User: The target is an Emp24/gp25L/p24 family protein from Chloroflexota.

Target sequence: MFFLSGCFLISGAVESTDSTPDGGNVYVGFVSAEGNDTRTVTTNFPNQTLEVTVFAQNQNGQMRVEILDTQNSVSLVVDGQAEEQARVGTVQTNAAGEFRYRVRTTGAQRGAFQILYQPTNG

Starting minibinder sequence: MKIVRIYKRGNFLIARFDGRFYVFKIKDGEVIESLNPNSKYVYKVYEIAKRVVKEFPDADFLEVEVPQ

Reply: The structures and changes in binding described here are all predictions, not measurements.

User: Binder F12, on strand 2, rests against target F55, E84, Q85 and A86. What does F12->K do?

Reply: It ranks far lower than the starting design, which remains the reference. No reliable bound arrangement emerges. A flexible, charged lysine is probably a poor substitute for a flat ring on this partly nonpolar patch.

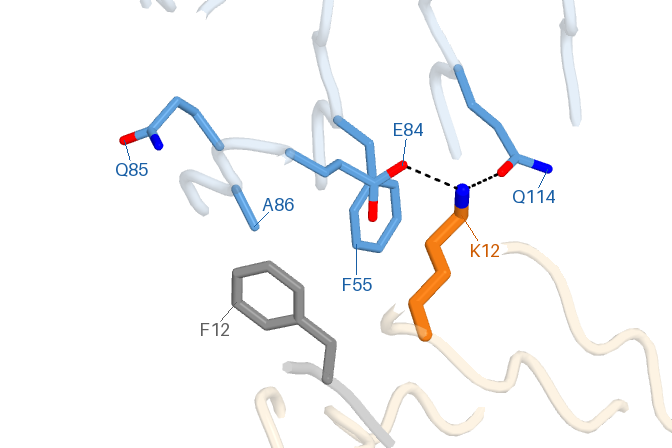
F12->K near target F55, E84, Q85, A86 and Q114, with the old side chain gray, the new one orange and target residues blue. These views use one predicted model apiece and draw its polar contacts as dashes; a bond that most other predictions lack is treated as absent in the text.

User: What about A59->P, in a binder loop with no lasting target contact?

Reply: This swap is predicted to improve binding, and the mutant becomes the reference. Proline also stays off the target. Binder R9 gains packing against target E84, while binder R20 loses its packing against target N121. Proline may stiffen the loop, but the contacts give no clear explanation.

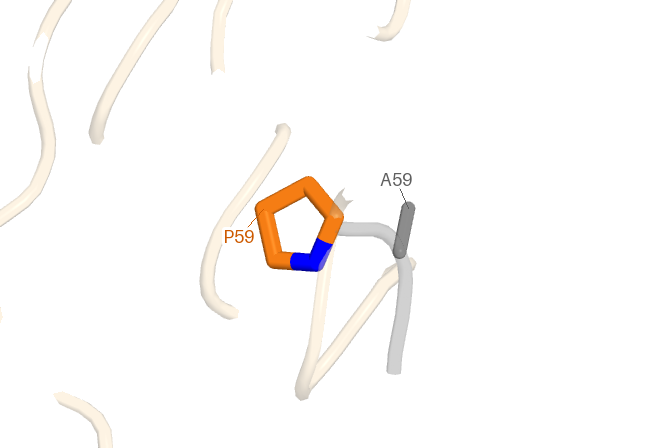
A59->P, with no target residue close enough to draw.

User: Back at the binder ring that covers target F55 and E84 to A86, how does F12->Y fare?

Reply: It ranks about level with the reference, which keeps F12. Tyrosine lies against the same residues, suggesting that the ring does the work and the hydroxyl adds little.

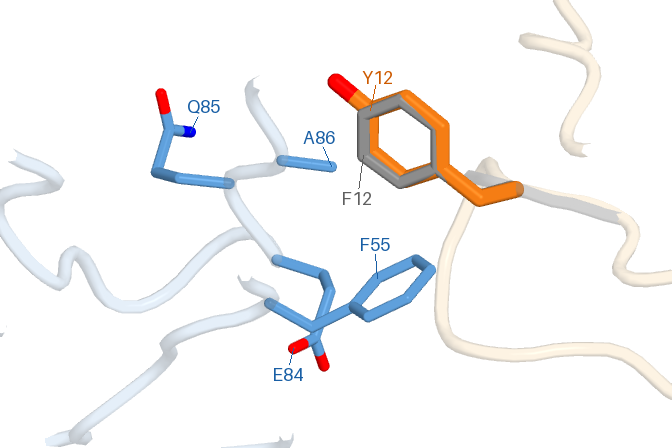
F12->Y beside target F55, E84, Q85 and A86.

User: And F12->I, on that same patch?

Reply: The mutant ranks far lower. Isoleucine still touches target F55 and A86 but misses E84 and Q85. Binder V23 picks up target T53, and binder L35 loses target V88. Taken with lysine and tyrosine, this suggests that the position needs a broad aromatic face, and that hydrophobicity alone is insufficient.

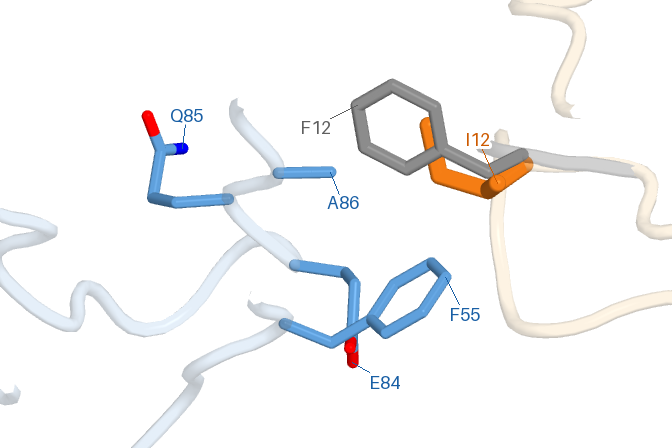
F12->I beside target F55, E84, Q85 and A86.

User: Binder R20, on strand 3, leans on target Q118 and hydrogen-bonds to the backbone of P119 and N121. What happens with R20->K?

Reply: Binding is predicted to be impaired. Lysine keeps only the bond to target P119, although a salt bridge appears between binder R16 and target D22. The charge is unchanged, so the loss likely reflects arginine's flat end group, which offers more packing surface and more hydrogen-bond donors.

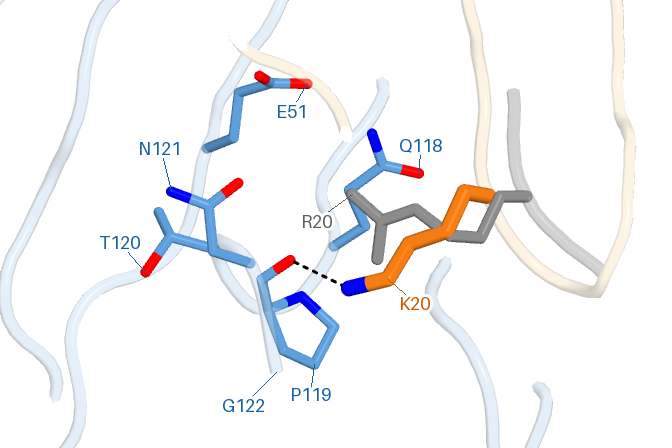
R20->K near target E51 and Q118 through G122.

User: On binder strand 1, R9 lies against target F55 and E84 and forms a salt bridge with E84. How does R9->S compare?

Reply: It ranks lower. Serine hydrogen-bonds to target E84, as does the backbone of binder G10, but the salt bridge and packing are gone. Those new bonds apparently cannot replace a long, positive side chain.

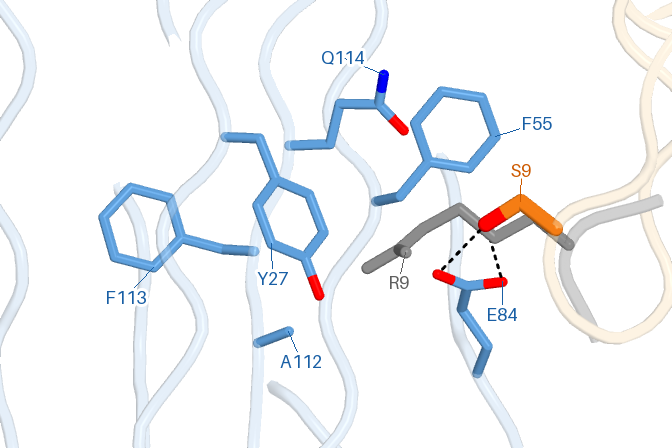
R9->S near target Y27, F55, E84 and Q114.

User: What about R20->A, replacing the binder arginine that engages target Q118, P119 and N121?

Reply: This is predicted to impair binding severely. Alanine only grazes target Q118 and makes neither backbone bond, while binder R9 gains contact with target Y27. A methyl group seems too small to hold this end of the target.

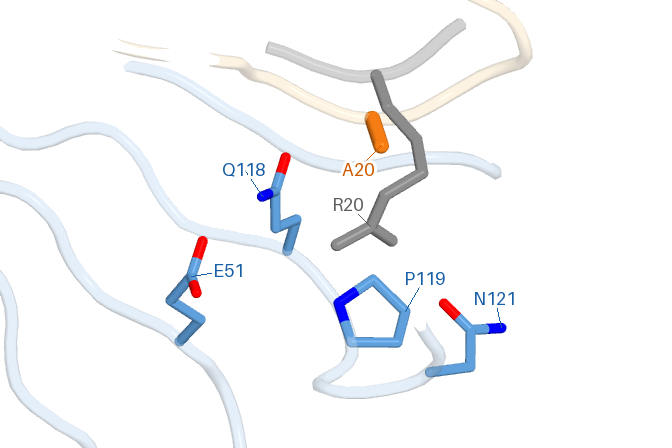
R20->A near target E51, Q118, P119 and N121.

User: Consider Y7->V/R9->A on binder strand 1. Y7 just brushes target Q114, while R9 engages target F55 and E84.

Reply: The double mutant ranks lower. Valine makes no lasting contact, alanine hardly reaches target F55 and E84, and binder I14 gains contact with target L116. Losing the salt bridge is a plausible cause, as with serine, but the share of each swap is unknown.

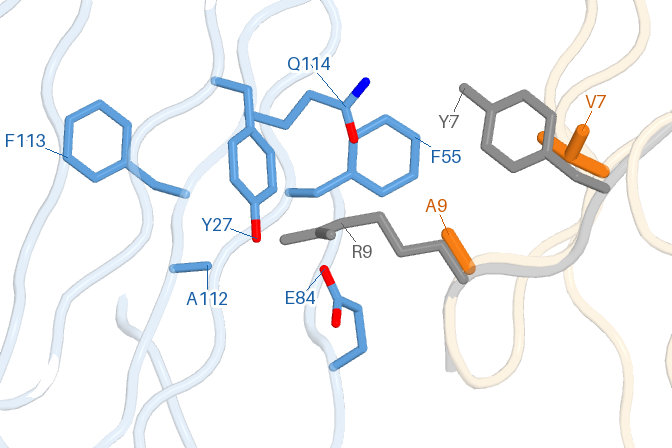
Y7->V/R9->A near target Y27, F55, E84 and Q114.

User: Binder R16, on strand 2, only skims target T20. What does R16->W give?

Reply: A lower rank than the reference. Tryptophan finds no steady partner, though binder N36 now presses against target E51. The swap may remove a useful positive charge near target D22, but the contacts do not settle this.

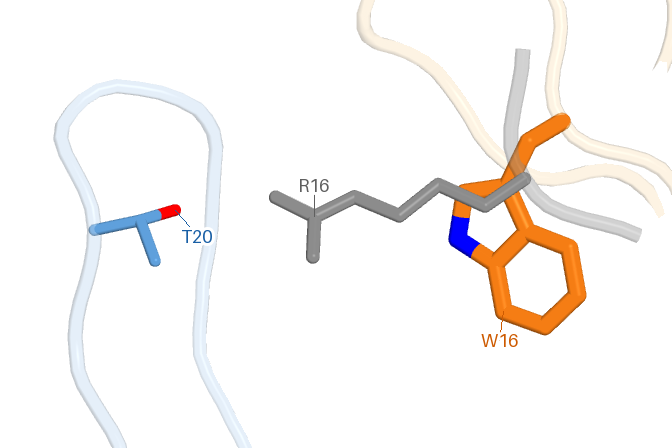
R16->W near target T20.

User: How about N11->R/R20->W? Binder loop residue N11 hydrogen-bonds to target E83, and R20 holds target Q118, P119 and N121.

Reply: Together they are predicted to impair binding greatly, and the complex has no dependable modelled arrangement. Tryptophan may be too bulky, or arginine may disturb the loop. Neither swap can be blamed individually.

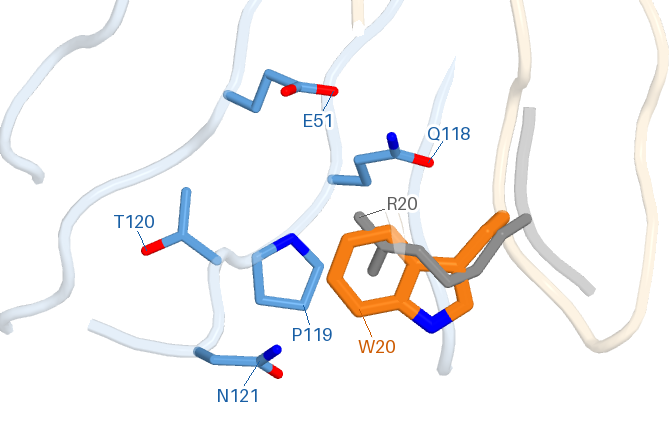
R20->W near target E51 and Q118 through N121.

User: And N11->K alone, at the binder residue bonded to target E83?

Reply: This mutant ranks lower, even though lysine lies along target E83 and forms a salt bridge with it. Binder R9 also gains contact with target Y27. The contacts do not explain the drop. Asparagine may suit the tight loop better than a long, charged residue does.

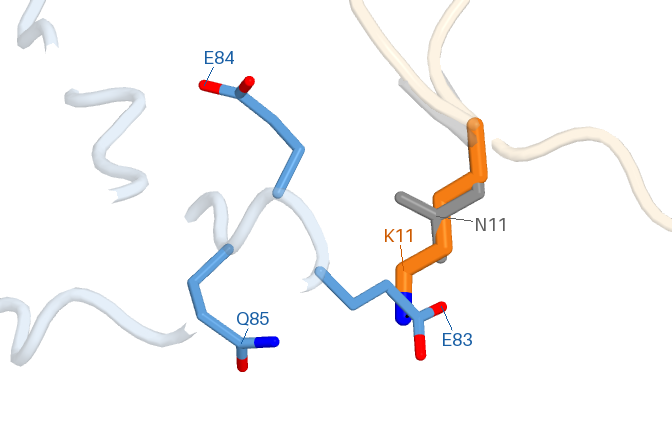
N11->K beside target E83, E84 and Q85.

User: What of I14->M/R20->H? Binder I14, on strand 2, touches target F55, and R20 meets target Q118, P119 and N121.

Reply: The pair ranks higher and becomes the reference, with P59 retained. Methionine stays on target F55. Histidine hydrogen-bonds to target E51 and Q118 and nestles against Q118, T120 and N121.

Elsewhere, binder R16 forms a salt bridge with target D22, and binder N36 settles against target E51 and V88. Packing is lost between binder R9, F21 and V23 and target E84, L116 and F55, respectively. A compact polar ring plausibly suits the site around position 20, but methionine could also account for the gain.

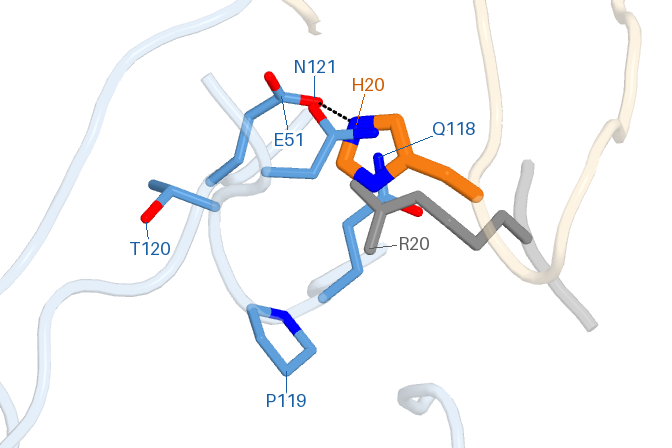
R20->H near target E51 and Q118 through N121.

User: V45 sits in the binder's helix without any steady target contact. What does V45->L do?

Reply: It is predicted to improve binding, so L45 joins the reference. Leucine makes no steady target contact either, leaving the gain unexplained by the interface. It generally favors helices more than valine does and might steady the binder's fold.

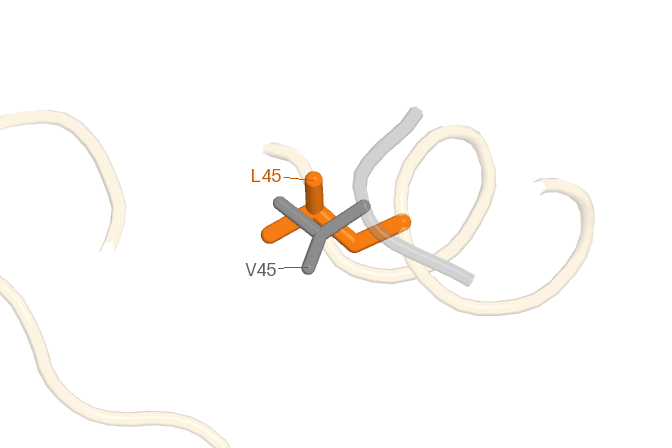
V45->L, with no target residue near enough to be shown.

User: Take H20->R/K40->H. Binder H20 contacts target E51, Q118, T120 and N121. Binder loop residue K40 touches N121 and bonds to it through its own backbone.

Reply: That combination ranks lower. Arginine forms a salt bridge with target E51, lies against Q118 and N121, and bonds to the P119 backbone, but H40 has no stable contact. Binder R16 loses its salt bridge to target D22, binder Y22 its bond to target N121, and binder N36 its packing on target E51. The looser hold around N121 may matter, though either swap could be responsible.

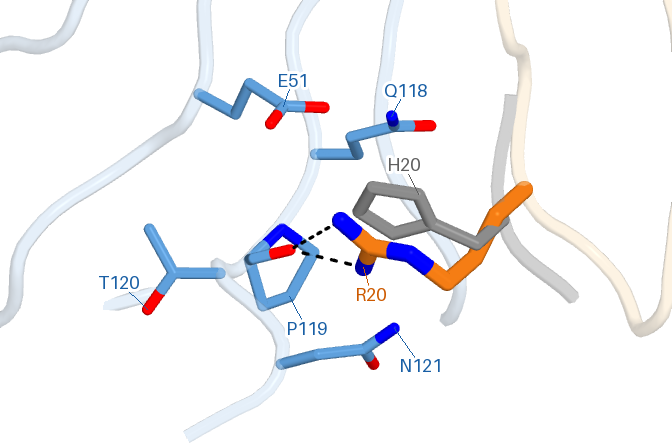
H20->R near target E51 and Q118 through N121.

User: Binder L35, in a loop, sits against target A86 and V88. How does L35->S fare?

Reply: A large loss of binding is predicted, with no trustworthy placement of the binder. Leucine probably anchors the loop on these nonpolar side chains, which a small, polar serine cannot cover.

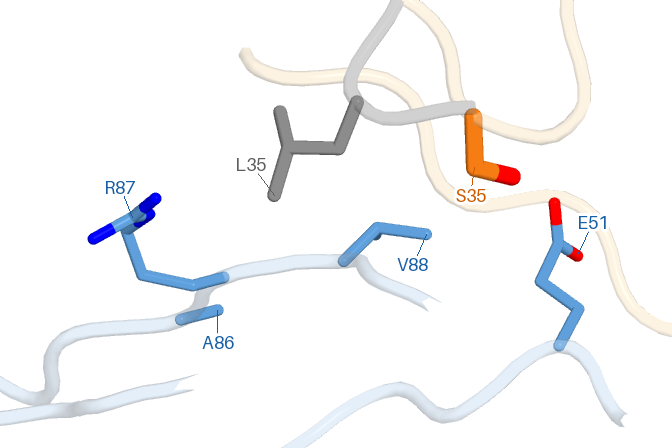
L35->S near target E51, A86, R87 and V88.

User: And H20->R/S39->Y? Both binder H20 and loop residue S39 hydrogen-bond to target E51, and H20 also meets Q118, T120 and N121.

Reply: The mutant ranks below the reference. Tyrosine keeps a bond to target E51. Arginine forms a salt bridge with E51, touches Q118 and G122, and bonds to the P119 backbone. However, binder Y22 and K40 lose their bonds to target N121, and binder N36 again loses its packing on E51. Both mutants that restore arginine drop in rank, which hints that histidine fits better, but each carries a second swap.

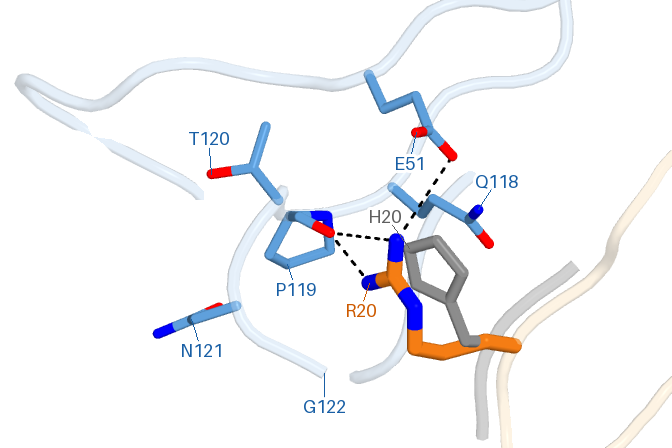
H20->R near target E51 and Q118 through G122.

User: Which design is best overall, and what does this target want?

Reply: The best carries I14->M/R20->H/V45->L/A59->P. It ranks far higher than the start, and its interface is predicted with confidence.

Final sequence: MKIVRIYKRGNFLMARFDGHFYVFKIKDGEVIESLNPNSKYVYKLYEIAKRVVKEFPDPDFLEVEVPQ

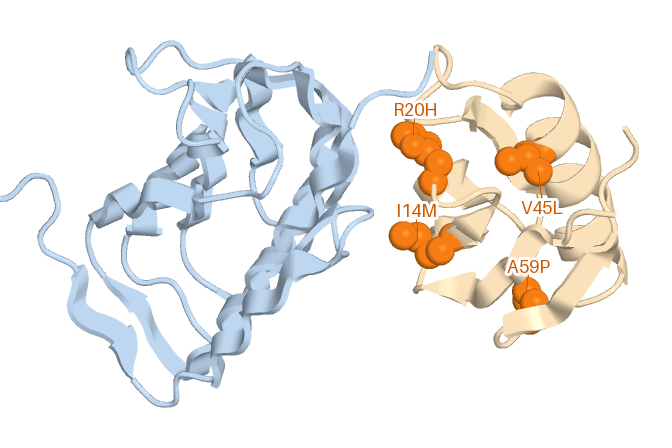
The whole final complex, with the target pale blue, the binder pale orange and side chains that differ from the start as orange spheres.

The predictions favor covering the target's nonpolar strand surface. Binder position 12 needs an aromatic ring, F or Y, over target F55 and A86, and position 35 favors a hydrophobic residue such as leucine against target A86 and V88. Binder M14 adds contact with target F55.

Around that patch, they favor particular polar partners: binder R9 for target E84, N11 for target E83, and R16 near target D22. Position 20 appears to want a flat, hydrogen-bonding group near target Q118 and N121, with histidine, alongside M14, ranking best. In the final model, the backbone of binder F21 bonds to target Q118, binder N36 and S39 bond to target E51, and binder Y22 and K40 hold target N121. Away from the interface, L45 and P59 are favored.

The predictions argue against lysine or isoleucine at binder position 12, serine at 35, short side chains at 9, alanine or lysine at 20, tryptophan at 16 and lysine at 11. A new salt bridge alone does not ensure better predicted binding.